# Side-chain choices in an antibody against an HPr domain

The starting design was an antibody Fv set against loops, strands and a short stretch of helix on an HPr domain-containing protein from unclassified Candidatus Omnitrophota.

Target: MDKVEQEIVVNNIHGLHARPAALFVQIANKFDSAVQLEKDGDIVDGKSIIAVLSLGVTKGTRIKLMLEGDDANEAFMELRKFLEENNA

Starting design: VH: QVQLVQSGAEVKKPGASVKVSCKASGYTFTDYRIHWVRQAPGQGLEWMGYIKPDTGTTKYHQNFKDRVTMTRDTSISTAYMELSRLRSDDTAVYYCARDALPRQPNPAMAYWGQGTTVTVSS VL: DIVMSQSPSSLSASVGDRVTITCKSSQSLLSFTGKNYFLAWYQQKPGKSPKLLIYWASTLQSGVPDRFSGSGSGTDFTLTISSLQPEDFATYYCQQTKSGRTFGQGTKLEIK

Structure prediction before any mutation:
């Protein structure tokens, strides 16, 4: 089972609010791997829109993306790309 | 209701191949992995691998990776397992099984086919 | 492979008894994310497909009676049947789902 743990600086202009949070969760739910986000010691389920929103991520926030599963590397590639893109 | 219906019993000679089918119904076929598990007479359960029906991506146990091929046809919601270069110790009941939950880390296998008996003898 | 050891290999019990079956893994089944233990329990009757009872160590599968429960952590796990019923006489298998899928050798539960 593959594992990925990586810190990412969020570059989306809206951070992980409303629409970017929904899109993040949609991407995460394509994969079987567990997906977690950590900010300032708070760890949330990356497959839950409510949990992702509660984290309060803005542009420039450093978060830790944590993945575990057979498709973790594939999930990481898509989720990192999304987080690092500057589009709304 | 979730149902997995497998193809019928097979009798094969050593060196041949067998292809077992598993037709799924009662759920969205492409949302769940399909596993293959075998059980030799009087023995325990042995996991062979899985296929992800949406992408066709497979994962095989090392003991089978050089002889097993898992495929699917999404138009008829059917998964297949082919085992080649059969030998007498491949005699077993072969099961297909679906994950308990979609898109979650390894929630175990909740729904099983009825099993397909494969007998390999000279 | 993660090796799974079940005990006992067989036991006899009466209807109404509380029964426990144990399973030990050669390494921790805790997920990297710390959320789940990747351990499942199955019931199998002769000539039938296995039936999932419990996954993630303690999550009861839908439709399974609540007399079945799972517990444990790390490398040590227990299946408990709180009040044995006539339909519970079967072989029980644990399974690790952390790295590959490895089953224990089974525990045969017989009527006394």
């Amino acid at each position: 089972m593959d594992k990925v743990e990586q810190e990412i600086v969020v570059n989306n202009i809206h951070g992980l609010h409303a629409r970017p949070a929904a899109l993040f969760v949609q991407i995460a739910n394509k994969f079987d791997s567990a997906v977690q986000l950590e900010k300032d010691g708070d760890i949330v389920d990356g497959k839950s829109i409510i949990a992702v929103l509660s984290l309060g991520v803005t542009k420039g926030t450093r978060i830790k993306l944590m993945l575990e599963g057979d498709d973790a590397n594939e999930a990481f590639m898509e989720l990192r790309k999304f987080l690092e893109e500057n589009n709304a | 209701q979730v149902q997995l219906v497998q193809s019928g019993a097979e009798v094969k000679k050593p060196g041949a191949s067998v292809k077992v089918s598993c037709k799924a119904s009662g759920y969205t076929f492409t949302d769940y992995r399909i596993h293959w598990v075998r059980q030799a007479p009087g023995q325990g359960l042995e996991w062979m691998g899985y296929i992800k029906p949406d992408t066709g991506t497979t994962k095989y146990h090392q003991n089978f990776k050089d002889r097993v091929t898992m495929t699917r046809d999404t138009s008829i919601s059917t998964a297949y397992m082919e085992l080649s270069r059969l030998r007498s110790d491949d005699t077993a009941v072969y099961y297909c099984a679906r994950d308990a939950l979609p898109r979650q880390p390894n929630p175990a296998m909740a729904y099983w086919g009825q099993g397909t008996t494969v007998t390999v003898s000279s | 492979d993660i090796v799974m050891s079940q005990s006992p290999s067989s036991l006899s019990a009466s209807v109404g008894d509380r029964v426990t079956i144990t399973c030990k893994s050669s390494q921790s089944l805790l997920s990297f994310t710390g959320k789940n233990y990747f351990l499942a329990w199955y019931q199998q009757k002769p000539g039938k497909s296995p039936k999932l009872l419990i996954y993630w160590a303690s999550t009861l599968q839908s439709g399974v009676p609540d007399r079945f429960s799972g517990s444990g952590s790390g490398t040590d796990f227990t299946l408990t049947i709180s009040s044995l019923q006539p339909e519970d006489f079967a072989t029980y298998y644990c399974q690790q789902t952390k790295s590959g899928r490895t089953f224990g050798q089974g525990t045969k539960l017989e009527i006394k």

All structures and outcomes here were computed, with predicted interface scores standing in for measured affinities. Numbering is sequential along each chain, and residues without a chain label are the target's.

Heavy-chain Arg33, Lys52 and Arg103 gathered around Asp32, while heavy-chain Tyr50 and Lys59 and light-chain Arg101 engaged Asp70. Light-chain Phe32 lay against Lys3, Glu5 and Glu68. A script chose the substitutions, applying each pair to the best design so far, the baseline.

## The light chain near Met1

The first mutant changed light-chain phenylalanine 38 to asparagine and alanine 57 to glycine. The modelled interface improved, making this the baseline. Neither new residue held a steady contact, and the ring's contact with Met1 was gone. The benefit may have been indirect, since light-chain Phe32 left Lys3 and Glu5 and reached Ala34.

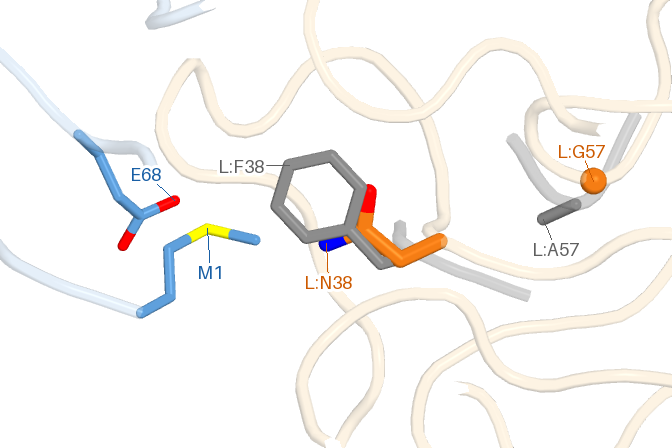
Light-chain phenylalanine 38 to asparagine and alanine 57 to glycine, with old side chains gray, new ones orange, and target Met1 and Glu68 blue. Here and below, any dashes link polar atoms that lie close in one sampled model; the description keeps to bonds found in a majority of the models.

## The heavy chain around Lys30 and Lys47

Changing heavy-chain tyrosine 50 and arginine 103 both to histidine was expected to hurt. The first histidine touched Asp70 without the tyrosine's hydrogen bond, a plausible cost of its shorter reach. The second preserved the arginine's contacts and added a backbone hydrogen bond to Asp32.

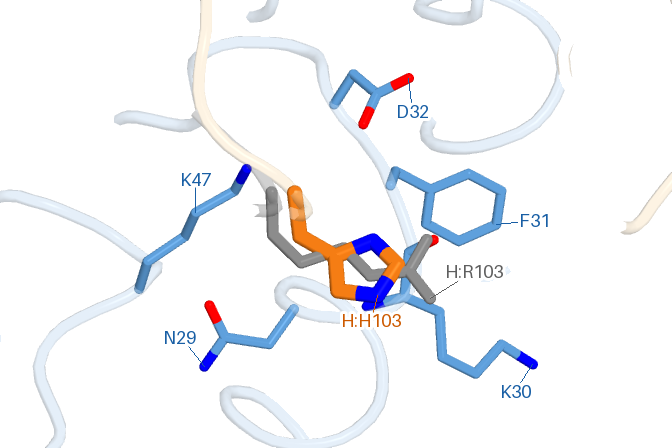
Heavy-chain arginine 103 to histidine, beside Asn29, Lys30, Asp32 and Lys47.

Heavy-chain aspartate 54 to asparagine with light-chain threonine 97 to tyrosine was inferior by the score. Both positions were marginal to the interface. The cost may have arisen elsewhere, as heavy-chain Arg103 lost its hydrogen bond to the Lys30 backbone.

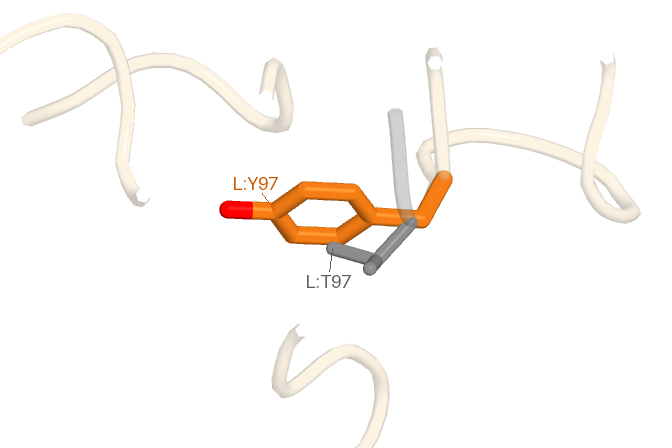
Light-chain threonine 97 to tyrosine, with no target residue near enough to show.

With heavy-chain arginine 103 to glutamine and asparagine 106 to serine, the design was predicted to bind far worse. The arginine had contacted Asn29, Lys30 and Lys47, while the asparagine only grazed Met1. The mutant could not be placed reliably, leaving no new contacts to interpret.

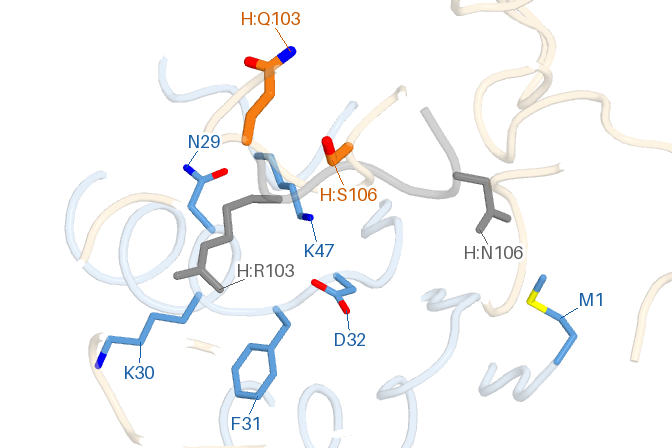
Heavy-chain arginine 103 to glutamine and asparagine 106 to serine, with Met1, Asn29, Lys30 and Lys47.

Heavy-chain glutamine 104 to arginine plus light-chain threonine 33 to asparagine left the score about level, and the baseline stood. The arginine brought a positive charge near the like-charged Lys47, and the asparagine brushed Gln36 as threonine had.

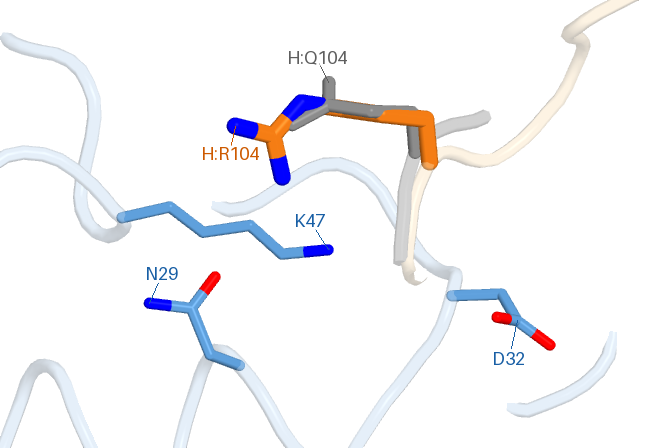
Heavy-chain glutamine 104 to arginine, near Asn29, Asp32 and Lys47.

## Asp32 and the strand surface

The modelled interface deteriorated with heavy-chain arginine 33 to lysine and light-chain phenylalanine 32 to lysine. The heavy-chain lysine kept the Asp32 salt bridge, but heavy-chain Lys52 lost its own. The phenylalanine had covered Ala34, Gln36, Met66, Leu67 and Glu68. Its replacement hardly engaged this partly nonpolar patch, which probably suited a charged group poorly.

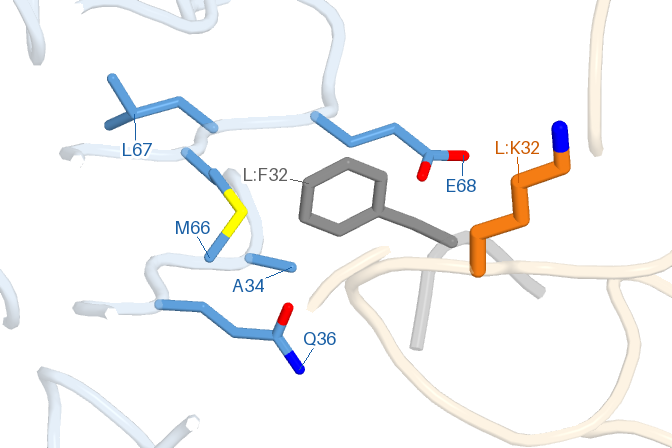
Light-chain phenylalanine 32 to lysine, by Ala34, Gln36, Met66 and Glu68.

Heavy-chain lysine 52 to threonine with light-chain phenylalanine 32 to valine was far inferior by the score. No trustworthy binding arrangement emerged. Removing the charge that bridged Asp32 and Asp71 could have mattered, as could shrinking the side chain covering the strands.

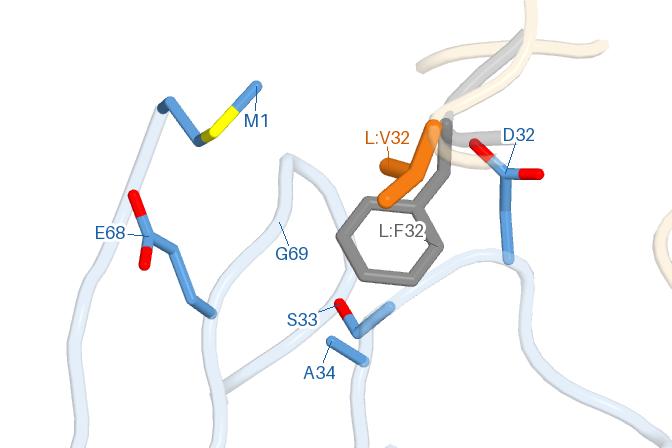
Light-chain phenylalanine 32 to valine, with the old binder overlaid on the new pose near Asp32, Ala34 and Glu68.

Combining heavy-chain arginine 103 to alanine with light-chain phenylalanine 32 to tyrosine was expected to hurt greatly. The binder shifted, and alanine lost the Lys30 contacts. Tyrosine hydrogen-bonded to Glu5 but left Ala34, Gln36 and Leu67, suggesting that its hydroxyl favored a different seat for the ring.

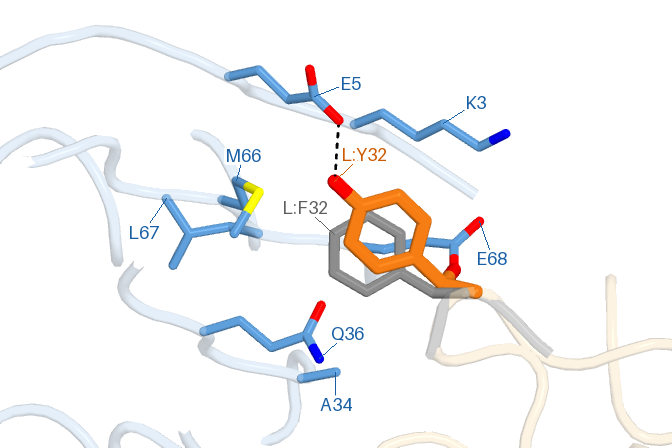
Light-chain phenylalanine 32 to tyrosine, with Lys3, Glu5, Met66 and Glu68.

Light-chain phenylalanine 32 to methionine and asparagine 38 to tyrosine gave a mutant predicted to bind better, and both were kept. Flexible, nonpolar methionine retained the whole strand patch and added a backbone hydrogen bond to Glu68. Tyrosine reached Met1 and Glu68, hydrogen-bonding to the latter, where asparagine had lacked a steady partner. Either substitution could have contributed.

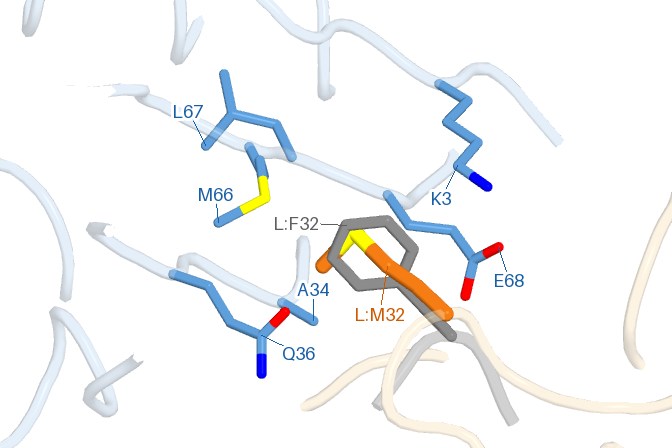
Light-chain phenylalanine 32 to methionine, by Ala34, Gln36, Met66 and Glu68.

Against this new baseline, heavy-chain proline 105 to alanine with light-chain threonine 33 to glutamate was inferior by the score. Alanine kept the Ala34 contact and added a backbone hydrogen bond with Asp32, while glutamate settled against Gln36. However, heavy-chain Tyr50 lost its hydrogen bond to Asp70, perhaps offsetting those gains.

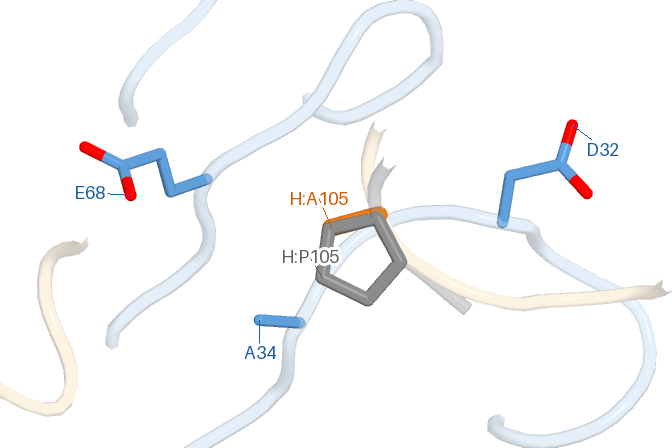
Heavy-chain proline 105 to alanine, near Asp32, Ala34 and Glu68.

After heavy-chain arginine 33 to serine and light-chain methionine 32 to glutamine, the modelled interface deteriorated sharply. Serine gave up salt bridges to Asp32 and Asp70, and heavy-chain Lys52 lost its bridge to Asp32. Glutamine, similar to methionine in size but polar, contacted only Lys3 and Glu68.

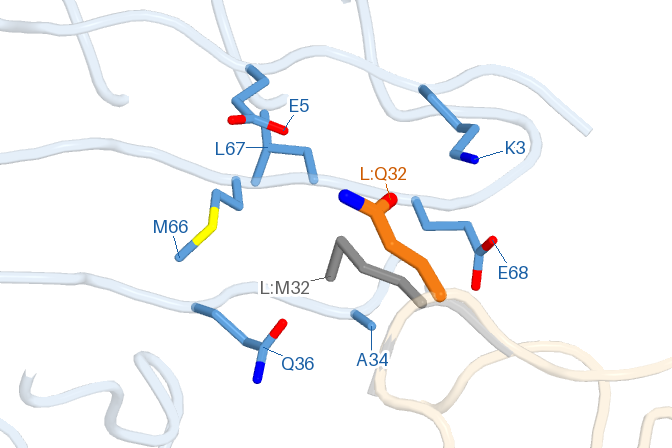
Light-chain methionine 32 to glutamine, with Lys3, Ala34, Met66 and Glu68.

## Glu68 and the acidic loops

Heavy-chain alanine 100 to leucine with light-chain tyrosine 38 to phenylalanine was predicted to bind much worse. Phenylalanine, lacking the hydroxyl, lost the Glu68 hydrogen bond and also the Met1 contact. Leucine, like alanine, had no steady target partner, though its bulk may have disturbed its neighbors, since heavy-chain bonds to Asp32 and Asp70 were lost too.

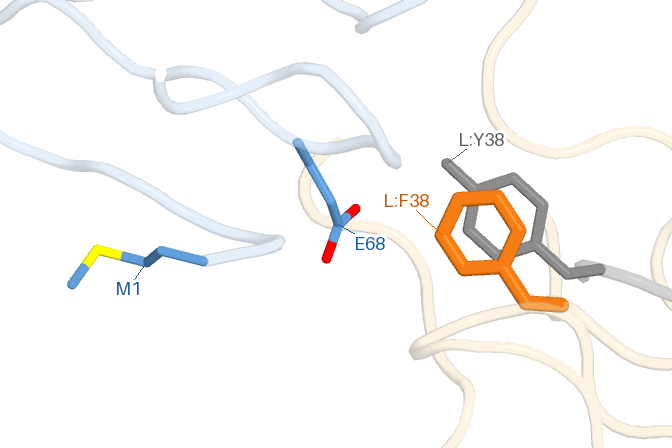
Light-chain tyrosine 38 to phenylalanine, beside Met1 and Glu68.

Heavy-chain arginine 33 to asparagine with light-chain serine 31 to lysine was superior by the score and became the baseline. Asparagine traded salt bridges to Asp32 and Asp70 for a hydrogen bond to Asp32, while lysine skimmed Glu68 as serine had. These contacts did not explain the gain, though a neutral donor may have sufficed where other basic residues already served both acids.

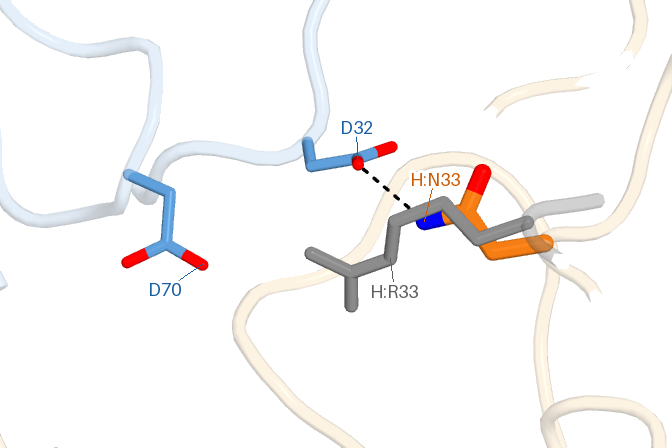
Heavy-chain arginine 33 to asparagine, with Asp32 and Asp70.

Changing heavy-chain asparagine 33 to tyrosine and tyrosine 50 to lysine was expected to hurt. The new tyrosine still hydrogen-bonded to Asp32, and lysine replaced the Asp70 hydrogen bond with a salt bridge. Yet the bridges from light-chain Arg101 to Asp70 and heavy-chain Lys52 to Asp71 disappeared, possibly through competition among positive charges.

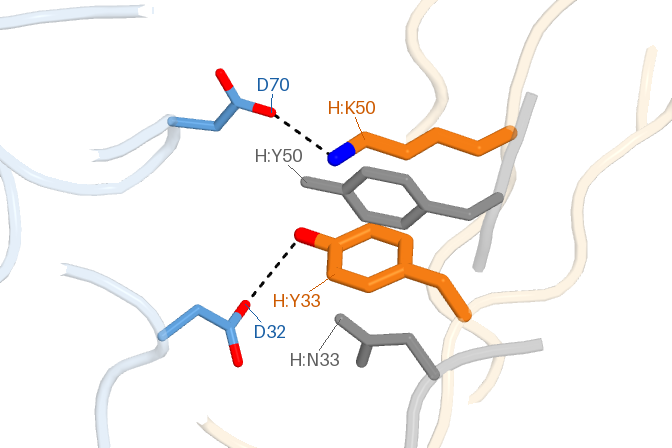
Heavy-chain asparagine 33 to tyrosine and tyrosine 50 to lysine, with Asp32 and Asp70.

## CDR-L1 and the CDR3 loops

Light-chain threonine 33 to histidine and threonine 97 to phenylalanine made the modelled interface deteriorate greatly. Where threonine had only brushed Gln36, histidine also reached Glu5, Ile43 and Met66. It may have displaced light-chain Met32, which lost Ala34 and Gln36. The phenylalanine found no lasting contact.

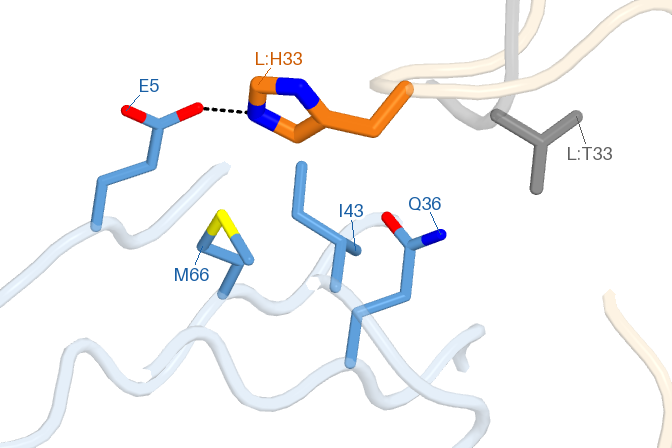
Light-chain threonine 33 to histidine, among Glu5, Gln36, Ile43 and Met66.

The mutant carrying heavy-chain arginine 103 to tyrosine and light-chain lysine 98 to tyrosine was predicted to bind worse. The first tyrosine added contacts with Lys30 and Asp32, and the second engaged Met1 and Lys3. Apart from light-chain Met32 losing Leu67, the contacts offered little explanation.

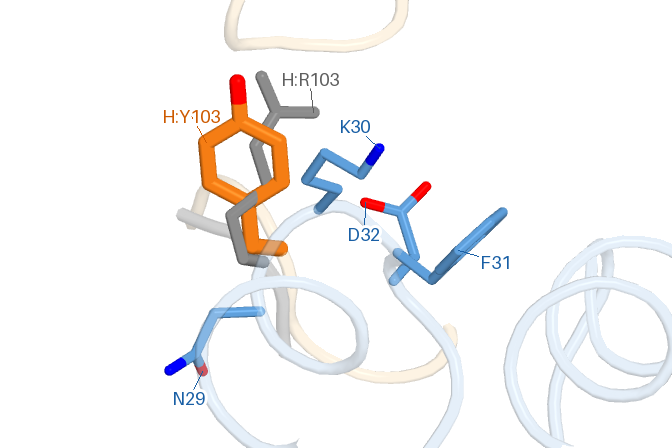
Heavy-chain arginine 103 to tyrosine, beside Asn29, Lys30, Phe31 and Asp32.

Heavy-chain asparagine 33 to lysine with proline 105 to glycine was far inferior by the score. Lysine turned the Asp32 hydrogen bond into a salt bridge, but glycine lost the proline's contact with Ala34 and may have loosened the loop.

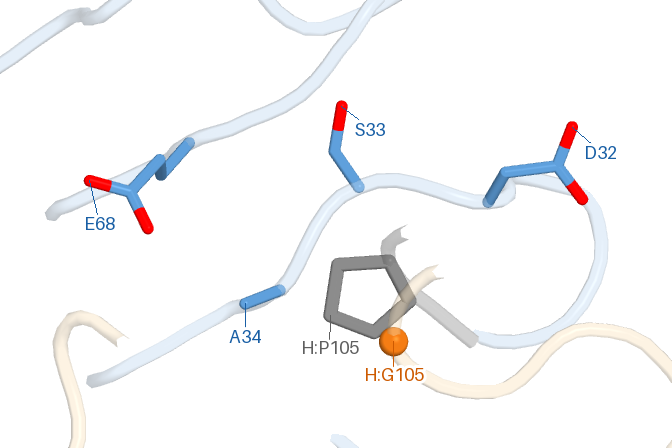
Heavy-chain proline 105 to glycine, near Asp32, Ser33, Ala34 and Glu68.

Light-chain methionine 32 to tyrosine with lysine 98 to isoleucine was expected to hurt. Tyrosine again bonded to Glu5 while missing Ala34, Gln36 and Leu67. Isoleucine rested on Met1, which lysine had only grazed, but light-chain Arg101 lost its Asp70 salt bridge.

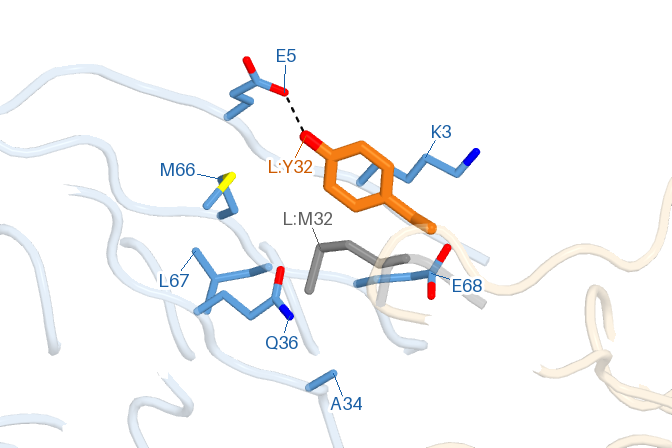
Light-chain methionine 32 to tyrosine, with Glu5, Ala34, Met66 and Glu68.

## The whole interface

The best design, far superior to the start by the score and confidently modelled, carried heavy-chain Asn33 and light-chain Lys31, Met32, Tyr38 and Gly57.

Final design: VH: QVQLVQSGAEVKKPGASVKVSCKASGYTFTDYNIHWVRQAPGQGLEWMGYIKPDTGTTKYHQNFKDRVTMTRDTSISTAYMELSRLRSDDTAVYYCARDALPRQPNPAMAYWGQGTTVTVSS VL: DIVMSQSPSSLSASVGDRVTITCKSSQSLLKMTGKNYYLAWYQQKPGKSPKLLIYWGSTLQSGVPDRFSGSGSGTDFTLTISSLQPEDFATYYCQQTKSGRTFGQGTKLEIK

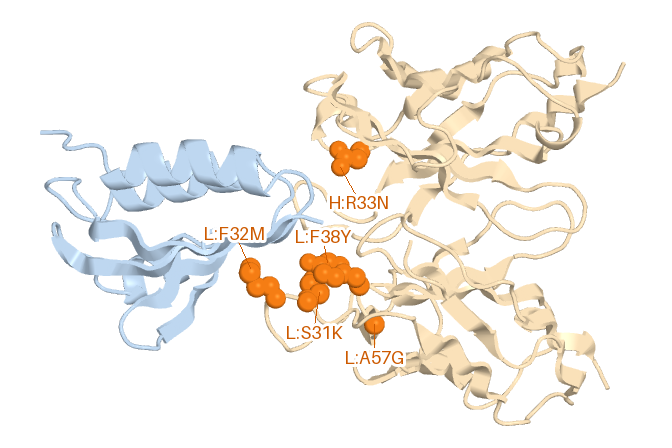
The final complex, with the target pale blue, the binder pale orange and side chains differing from the start as orange spheres.

Because substitutions came in pairs, preferences at single positions remained inferences. At the acidic loops, the predictions favored a mix of charges and neutral donors: heavy-chain Lys52 bridging Asp32 and Asp71, heavy-chain Lys59 and light-chain Arg101 pairing with Asp70, and heavy-chain Asn33 and Tyr50 supplying hydrogen bonds. On the strands, they favored nonpolar light-chain Met32 spanning Ala34, Gln36 and Met66 through Glu68, with light-chain Tyr38 offering Glu68 a hydroxyl. They also favored keeping heavy-chain Arg103 by Lys47 and heavy-chain Pro105 against Ala34.

The predictions disfavored pairs that put a polar, charged or small residue at light-chain position 32, or that gained peripheral contacts while giving up bonds to the acidic loops or coverage of the strands.